A minibinder against a YugN-like family protein from Cohnella

The target, a YugN-like family protein from Cohnella: MLLDNTGLNGMRSDLGHLDESGDKLGFVRWQWEYRRATYDLKLHDRTNGQDYFLRITTRAIEGKLENPDAILEVEAVYIGRATFPHGLDYESPIPQPILNAATQRTQDLKKLLS

The starting binder, 75 residues long: NKFKDYDIAIYVVLFPDDDGKVLVNVFVQIYKKKTGSYEPFQFAEEADENDYEKIAKIIKKLLRKAIKKILEIIQ

Computed backbone of the complex, before any changes:
């Protein structure tokens, strides 16, 4: 599920600040490509027993991901159900409590990056 | 047998860049059958794309780190 009203898209931060801000909110950085990273937050629904990940995708627009002074730009925000052996299911419905928690965390991150 | 309660996938992926570097990644997904919970993680390290011996050493190192962490999670 695409979350296109978060206000995060196009925001820029150096890697060091984005990592610190994400870590404060429980995000873990992933690197799937040389110049792209995702910041993922696990959200567990106790009612249905499913894990969901709030995923914030970024791209290095200056520098490299091993340099804390690199500049990252937020590309998109997604939420999806965890699957095996990898990946997220973006098509399954998101429980409203999970969507509410994800929305709050995106606003908290926006404040830290502003 | 601790493994019977888990599904575990390990991926080694090399991501080249146009500057003569390669990013060596080990990605792990763990599914805990008893709780329905997922425990993904990764380790990554950069190398020169032409240094095949160093790339092989990095893969071995990252796989050892991954196995150690898997054993800690499933203990």
């Amino acid at each position: 599920m695409l979350l296109d009203n978060t206000g995060l898209n196009g925001m820029r931060s150096d890697l060091g600040h984005l990592d610190e801000s994400g870590d404060k909110l429980g995000f873990v950085r992933w690197q799937w490509e040389y110049r792209r990273a995702t910041y993922d937050l696990k959200l567990h629904d106790r009612t249905n027993g499913q894990d969901y990940f709030l995923r914030i995708t970024t791209r290095a627009i200056e520098g490299k991901l091993e340099n804390p002074d690199a500049i990252l730009e937020v590309e998109a925000v997604y939420i999806g159900r965890a699957t095996f052996p990898h990946g997220l299911d973006y098509e399954s419905p998101i429980p409203q409590p999970i969507l509410n928690a994800a929305t709050q965390r995106t606003q908290d991150l926006k404040k830290l990056l502003s | 047998n601790k493994f019977k309660d888990y599904d575990i996938a390990i991926y080694v992926v090399l991501f080249p860049d146009d500057d003569g570097k390669v990013l060596v990644n080990v990605f792990v997904q763990i599914y805990k059958k008893k709780t329905g919970s997922y425990e993904p993680f990764q380790f990554a390290e950069e190398a020169d794309e032409n240094d095949y011996e160093k790339i092989a050493k990095i893969i071995k190192k990252l796989l050892r780190k991954a196995i150690k962490k898997i054993l800690e999670i499933i203990q």

At the site, the target presented aromatic side chains, Trp30, Trp32, Tyr34 and Phe53, a loop carrying Phe84, Pro85 and His86, and scattered charges, including Arg35, Asp40, Lys42, Asp51, Arg55 and Lys64. The binder laid three strands against this surface. All structures and binding outcomes here were computed, and none was measured. Each variant was built on the best design so far, called the reference, and compared with it. Replaced residues are always the binder's, and the residues they touched are the target's.

The first variant put isoleucine in place of Phe15, which lay against Trp32 and Glu33, and serine in place of Gln42, which touched Trp30 and hydrogen-bonded to the Gln31 backbone. It was predicted to bind far less tightly than the starting design. No reliable pose emerged, but both side chains were smaller and may have fallen short of their partners.

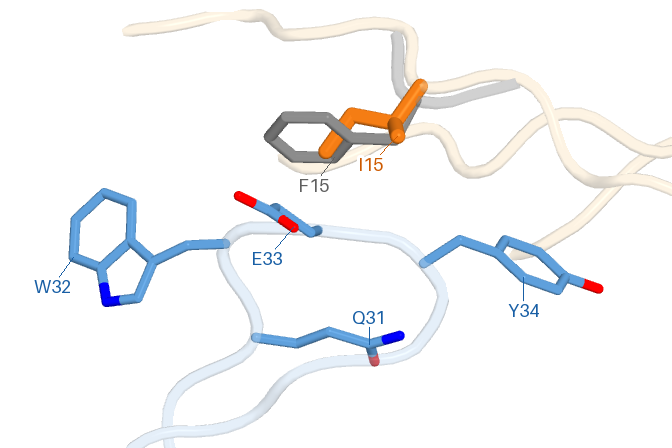
Isoleucine (orange) in place of Phe15 (gray), laid onto the earlier design's pose, with target Gln31, Trp32, Glu33 and Tyr34 in blue. Here and below, any dashes link polar atoms that lie close in one sampled model; the text follows the consensus of the predictions, so the two can differ.

Next came serine in place of Asp17, which touched Tyr34 and formed a salt bridge with Arg35, and tryptophan in place of Phe41, which only grazed Trp30. The modelled grip loosened greatly, and the binder could not be placed with confidence. Either the lost charge or the added bulk could have been responsible.

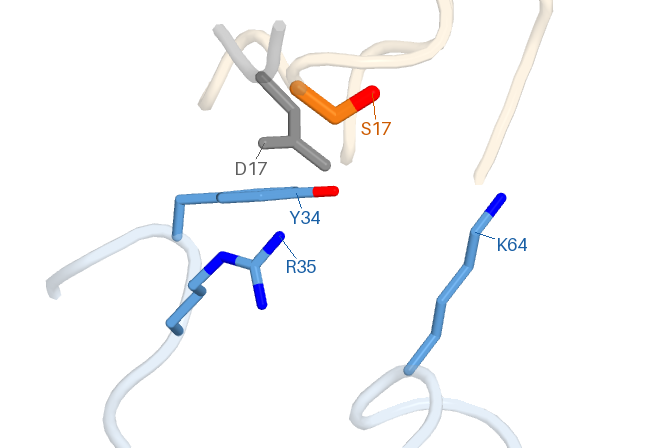
Serine in place of Asp17, with target Tyr34, Arg35 and Lys64.

Leucine went in place of both Tyr38 and Pro40. The tyrosine had made backbone hydrogen bonds with Lys42 and Asp51 and rested against Asp51, Ala82, Thr83 and Phe84, while the proline sat on Trp30 and Phe53. The pair destabilized the predicted complex. The pose was uncertain, though leucine may have fitted poorly where a ring had been.

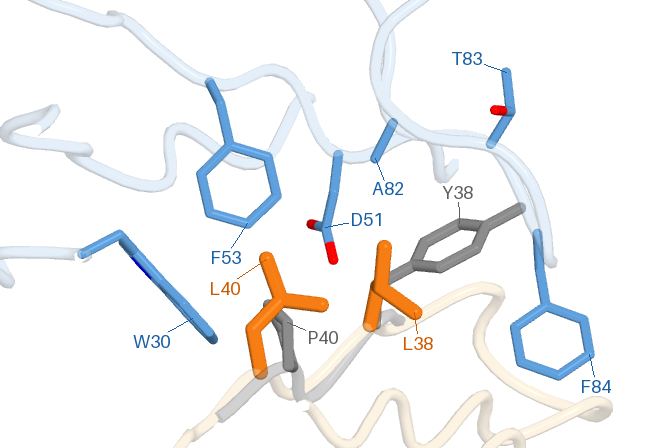
Leucines in place of Tyr38 and Pro40, with target Trp30, Asp51, Phe53 and Phe84.

Another variant had arginine in place of Leu23, which touched Gln31 and Tyr34, and proline in place of Glu46, which lay against Tyr34 and hydrogen-bonded to it, near the like charge of target Glu66. Computed affinity was far lower, with no dependable pose. Arginine brought charge to a nonpolar contact and proline tends to disrupt strands, so either might explain the loss.

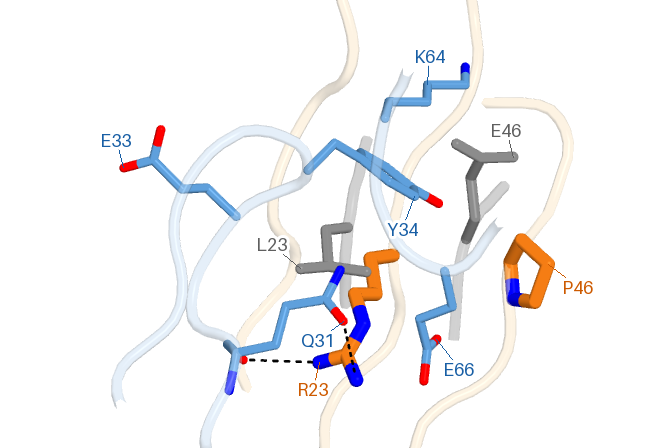
Arginine in place of Leu23 and proline in place of Glu46, with target Gln31, Tyr34, Lys64 and Glu66.

Arginine in place of Phe15 was paired with leucine in place of Phe27. The first ring had touched Trp32 and Glu33, the second Trp30 and Trp32. Predicted binding was much weaker than in the reference. The new contacts were unresolved, but removing two aromatic neighbours of the target's tryptophans plausibly cost packing.

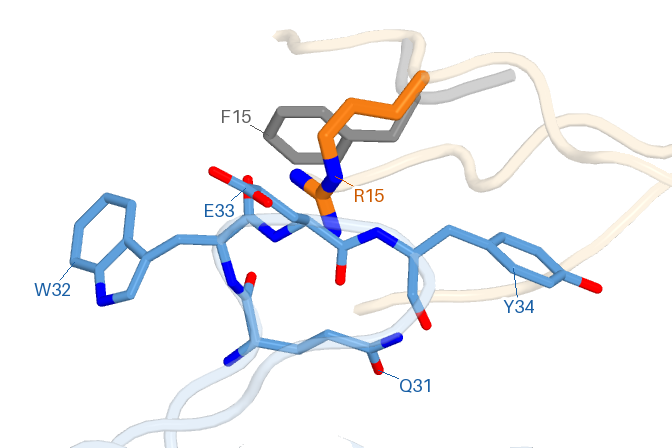
Arginine in place of Phe15, laid onto the earlier design's pose, with target Gln31, Trp32, Glu33 and Tyr34.

Methionine then went in place of Gln29, which hydrogen-bonded to the Thr83 backbone and touched Phe84 and Pro85, and histidine in place of Tyr38, which lay between Asp51 and the Phe84 loop. This binder was predicted to bind more tightly, and it became the reference, carrying both replacements forward. Met29 gave up the hydrogen bond but reached Trp30 while keeping Phe84 and Pro85. His38 retained the backbone bonds, added a hydrogen bond to Asp51 and touched Phe53 and Ala82. Elsewhere, binder Asp17 gained a salt bridge with Lys64, and several packing contacts shifted. A flexible nonpolar chain probably suited the aromatic surface, and a small polar ring the aspartate, although neither replacement was tested alone.

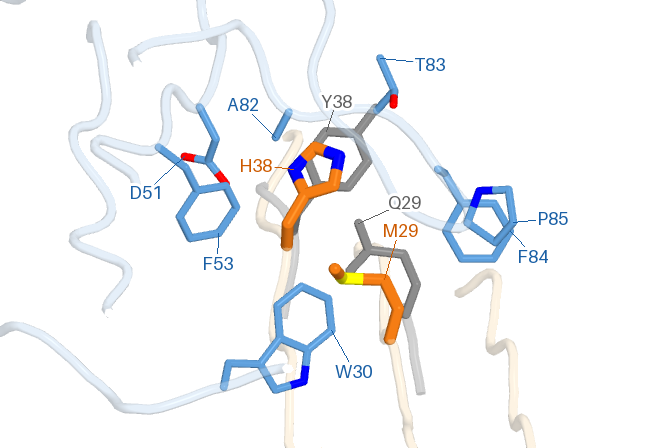
Histidine in place of Tyr38 and methionine in place of Gln29, with target Trp30, Asp51, Phe53, Phe84 and Pro85.

Serine in place of Asp17, now bridging to both Arg35 and Lys64, was combined with arginine in place of Ser37, which hydrogen-bonded to Lys42. The predicted grip loosened sharply. Ser17 still touched Tyr34 but made neither salt bridge. Arg37 lost the hydrogen bond and settled against His44, close to target Arg46. Lost attraction and new repulsion may both have contributed.

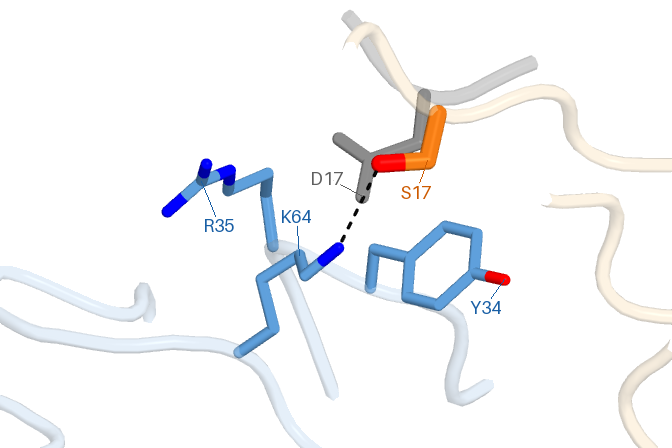
Serine in place of Asp17, beside target Tyr34, Arg35 and Lys64.

Glutamine went in place of Val22, which only brushed Tyr34, and tryptophan in place of Leu23, which nestled against Trp32, Glu33 and Tyr34. This strongly destabilized the modelled complex and left no trustworthy pose. Tryptophan may have been too large for that spot, and glutamine favors a strand less than valine does.

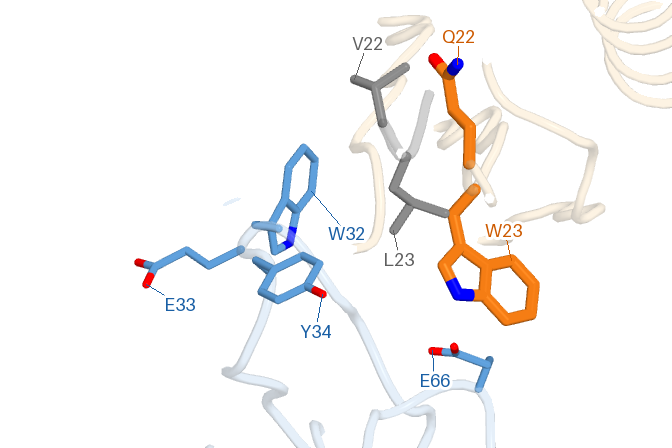
Tryptophan in place of Leu23 and glutamine in place of Val22, with target Trp32, Glu33, Tyr34 and Glu66.

The next variant had threonine in place of Tyr11, which rested on Pro85 and His86, and methionine in place of Leu23, beside Trp32, Glu33 and Tyr34. Predicted affinity was lower. Met23 kept all three partners, whereas Thr11 scarcely reached His86. Binder Ala9 picked up Pro85, but the missing tyrosine ring seemed the likelier cause.

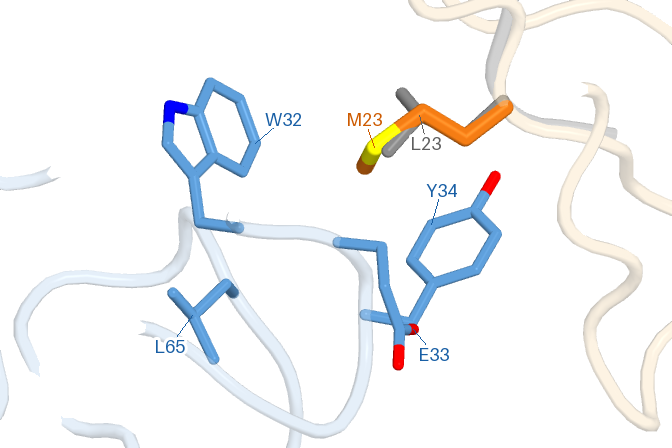
Methionine in place of Leu23, with target Trp32, Glu33, Tyr34 and Leu65.

Arginine in place of Tyr11, the partner of Pro85 and His86, came with alanine in place of Lys21, which hardly contacted Tyr34. Computed binding was far weaker, and the binder's position was uncertain. Losing an aromatic ring against the target's proline was again a plausible cost, though the lysine's share was unknown.

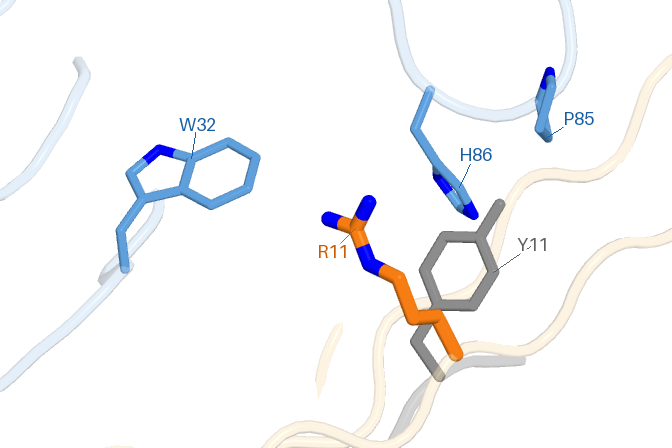
Arginine in place of Tyr11, with target Trp32, Pro85 and His86.

Lysine went in place of Asn25, which hydrogen-bonded to the Trp32 backbone, and tyrosine in place of His38, which bonded to Asp51. This binder was expected to bind much less tightly. Without a reliable pose, one could only infer that two closely fitted polar contacts had been disturbed.

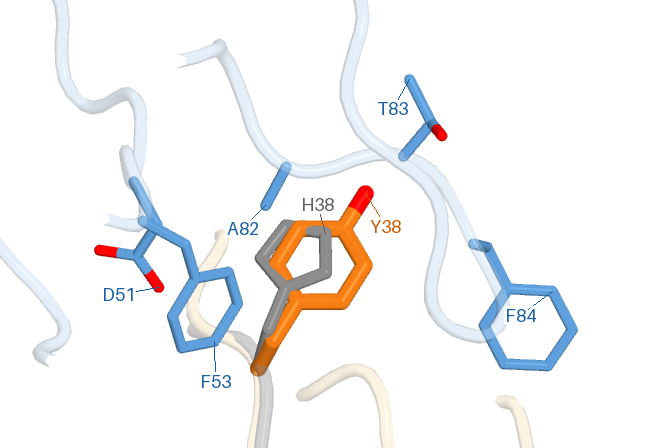
Tyrosine in place of His38, with target Asp51, Phe53, Ala82 and Phe84.

Methionine in place of Ile8, at the fringe of Phe84, accompanied phenylalanine in place of His38, which engaged Asp51, Phe53 and Ala82. The modelled grip slackened greatly. Met8 remained peripheral. Phe38 kept the backbone bonds and sat much as the original tyrosine had, but its ring could not hydrogen-bond to Asp51. Binder Asn25 also lost its bond to Trp32, so the extra packing apparently did not repay the polar losses.

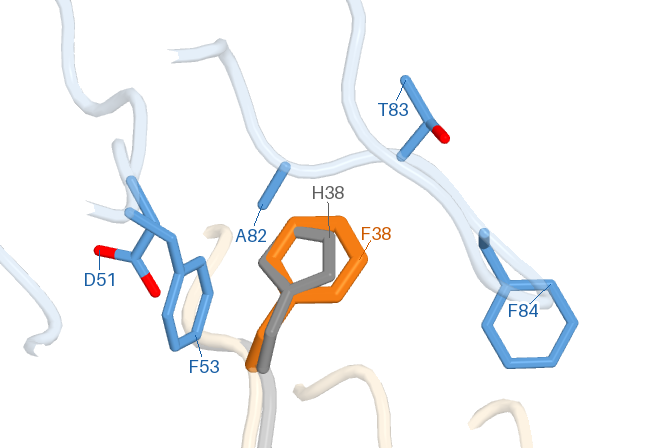
Phenylalanine in place of His38, with target Asp51, Phe53, Ala82, Thr83 and Phe84.

Tyrosine in place of His38, the partner of Asp51, was also tried with phenylalanine in place of Gln42, which touched both tryptophans and hydrogen-bonded to the backbone of Gln31 and Trp32. Together they severely destabilized the predicted complex. No pose was convincing, but phenylalanine could not have supplied the glutamine's hydrogen bonds, which may have mattered.

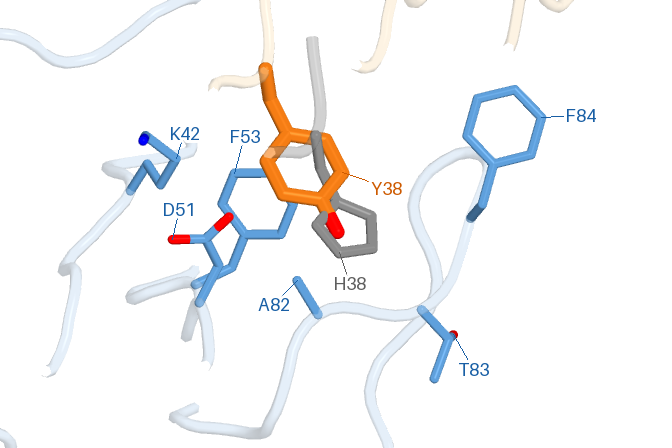
Tyrosine in place of His38, with target Lys42, Asp51, Phe53 and Phe84.

Leucine then went in place of Tyr31, which leaned on Phe84, and isoleucine in place of Gln42, with its bonds to the Gln31 and Trp32 backbone. Computed affinity was much lower, and the arrangement was unresolved. The loss of the amide was again a suspect, as was the loss of a ring beside Phe84.

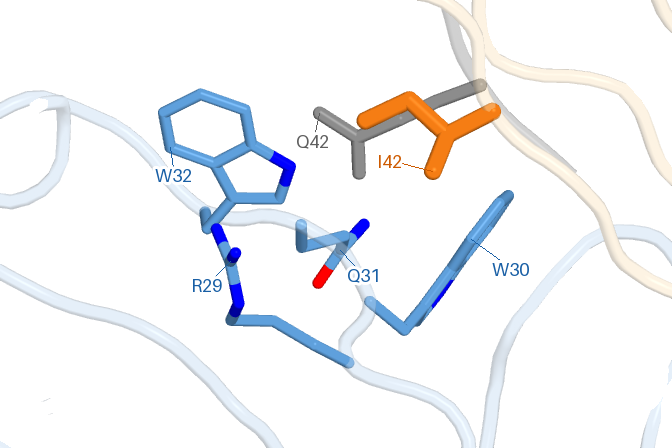
Isoleucine in place of Gln42, with target Arg29, Trp30, Gln31 and Trp32.

Valine in place of Ser37, which hydrogen-bonded to Lys42, was paired with leucine in place of Glu39, which by then only skimmed that lysine. Predicted binding was far weaker than in the reference, with no secure pose. Two greasy side chains were probably poor company for a charged amine.

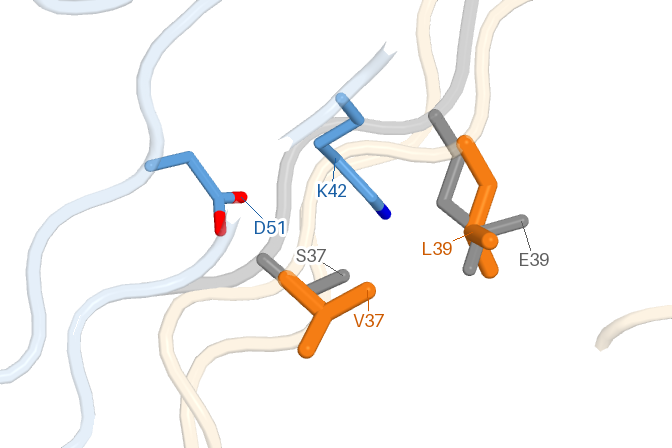
Valine in place of Ser37 and leucine in place of Glu39, with target Lys42 and Asp51.

Methionine went in place of Phe15, now resting on Glu33, and serine in place of Asp17, the partner of Tyr34, Arg35 and Lys64. The binder was predicted to hold far less tightly and could not be positioned reliably. Serine at 17 had now fared badly with three different companions, which suggested, without proving, that the charge mattered.

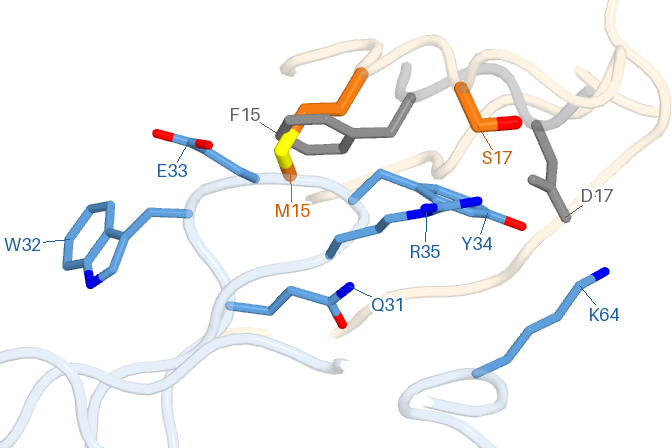
Methionine in place of Phe15 and serine in place of Asp17, with target Glu33, Tyr34, Arg35 and Lys64.

At the same positions came glutamate in place of Phe15, next to Glu33, and phenylalanine in place of Asp17, next to Arg35 and Lys64. The computed grip loosened drastically. Glu15 still touched Glu33 and Phe17 touched Tyr34, but both salt bridges were gone, a likely cause. Binder Leu23 also slipped from its three partners to Gln31, and new contacts between binder Phe27 and the tryptophans did not compensate.

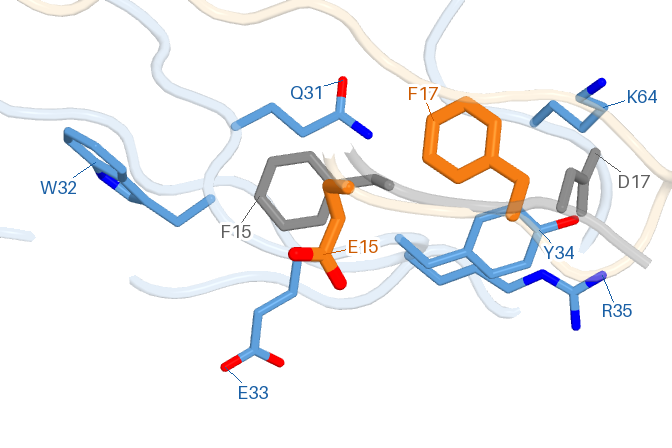
Phenylalanine in place of Asp17 and glutamate in place of Phe15, with target Glu33, Tyr34, Arg35 and Lys64.

Arginine went in place of Pro40, which sat on Trp30 and Phe53, and glycine in place of Glu46, which hydrogen-bonded to Tyr34 and formed a salt bridge with Lys64. The pair greatly stabilized the predicted complex, and this variant became the reference. Arg40 kept both aromatic contacts and added a salt bridge to target Asp40, despite the nearby positive charge of target Arg55. Gly46 retained only a glancing contact with Tyr34. Binder Lys21 gained Tyr34 and Phe27 gained Trp30, while Met29 lost Phe84 and His38 lost Phe53. Arginine's long chain and charged tip seemed well matched to aromatic rings beside an acid, and removing proline may have helped the strand. The contacts showed no benefit from glycine, but the two effects were not separated.

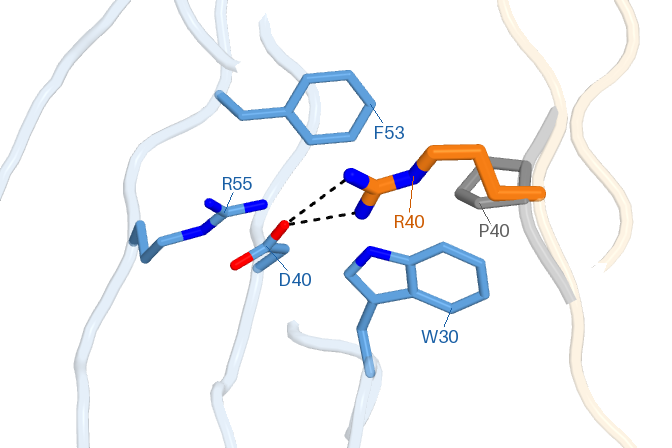
Arginine in place of Pro40, with target Trp30, Asp40, Phe53 and Arg55.

Aspartate in place of Phe27, which touched Trp30 and Gln31, was combined with tryptophan in place of Gln42, still bonded to the Gln31 and Trp32 backbone. Predicted affinity was far lower. Trp42 touched both target tryptophans and bonded to the Arg29 backbone, but the glutamine's two hydrogen bonds disappeared, as did the one from binder Asn25. Asp27 set a charge against Trp30, which probably added to the cost.

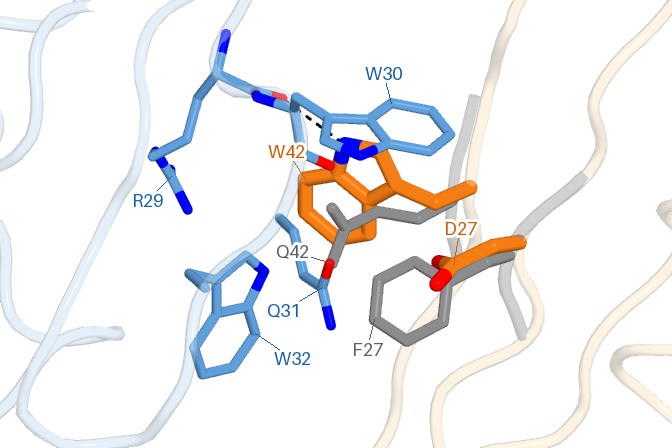
Tryptophan in place of Gln42 and aspartate in place of Phe27, with target Arg29, Trp30, Gln31 and Trp32.

The best design overall therefore had methionine in place of Gln29, histidine in place of Tyr38, arginine in place of Pro40 and glycine in place of Glu46. It was predicted to bind far better than the start, with a confidently modelled interface.

Its sequence: NKFKDYDIAIYVVLFPDDDGKVLVNVFVMIYKKKTGSHERFQFAEGADENDYEKIAKIIKKLLRKAIKKILEIIQ

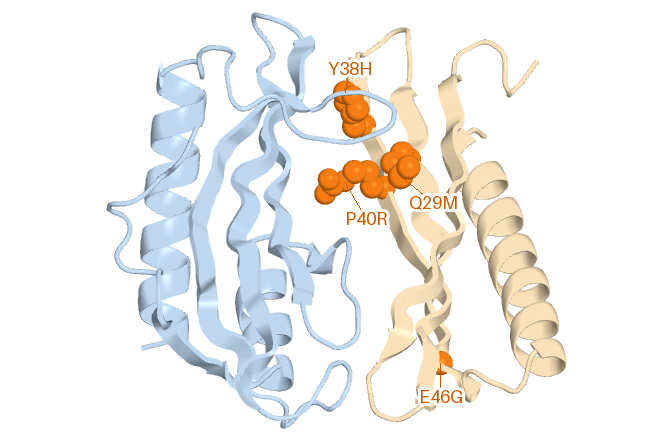
The whole final complex, with the target pale blue, the binder pale orange and the side chains that differ from the start as orange spheres.

Because replacements always came in pairs, the preferences at single positions remain inferences. The predictions favored a sheet that covered the target's exposed rings with nonpolar side chains: binder Phe27 and Met29 on Trp30, a medium-sized Leu23 and an aromatic Phe15 along the stretch from Trp32 to Tyr34, and Tyr11 and Tyr31 against the Phe84 loop. They also favored well-matched polar partners, namely amides at binder positions 25 and 42 for the backbone around Trp32, an acid at 17 for Arg35 and Lys64, histidine at 38 for Asp51, arginine at 40 for target Asp40, and a small polar residue at 37 with an acid at 39 beside Lys42. The glutamate at 46 could be spared, at least alongside Arg40. The predictions went against variants that removed the acid at 17 or either amide, exchanged His38 for a larger ring, put bulk or charge at 23, stripped the aromatic rings from 11, 15, 27 or 31, or placed greasy or positive side chains next to the target's Lys42.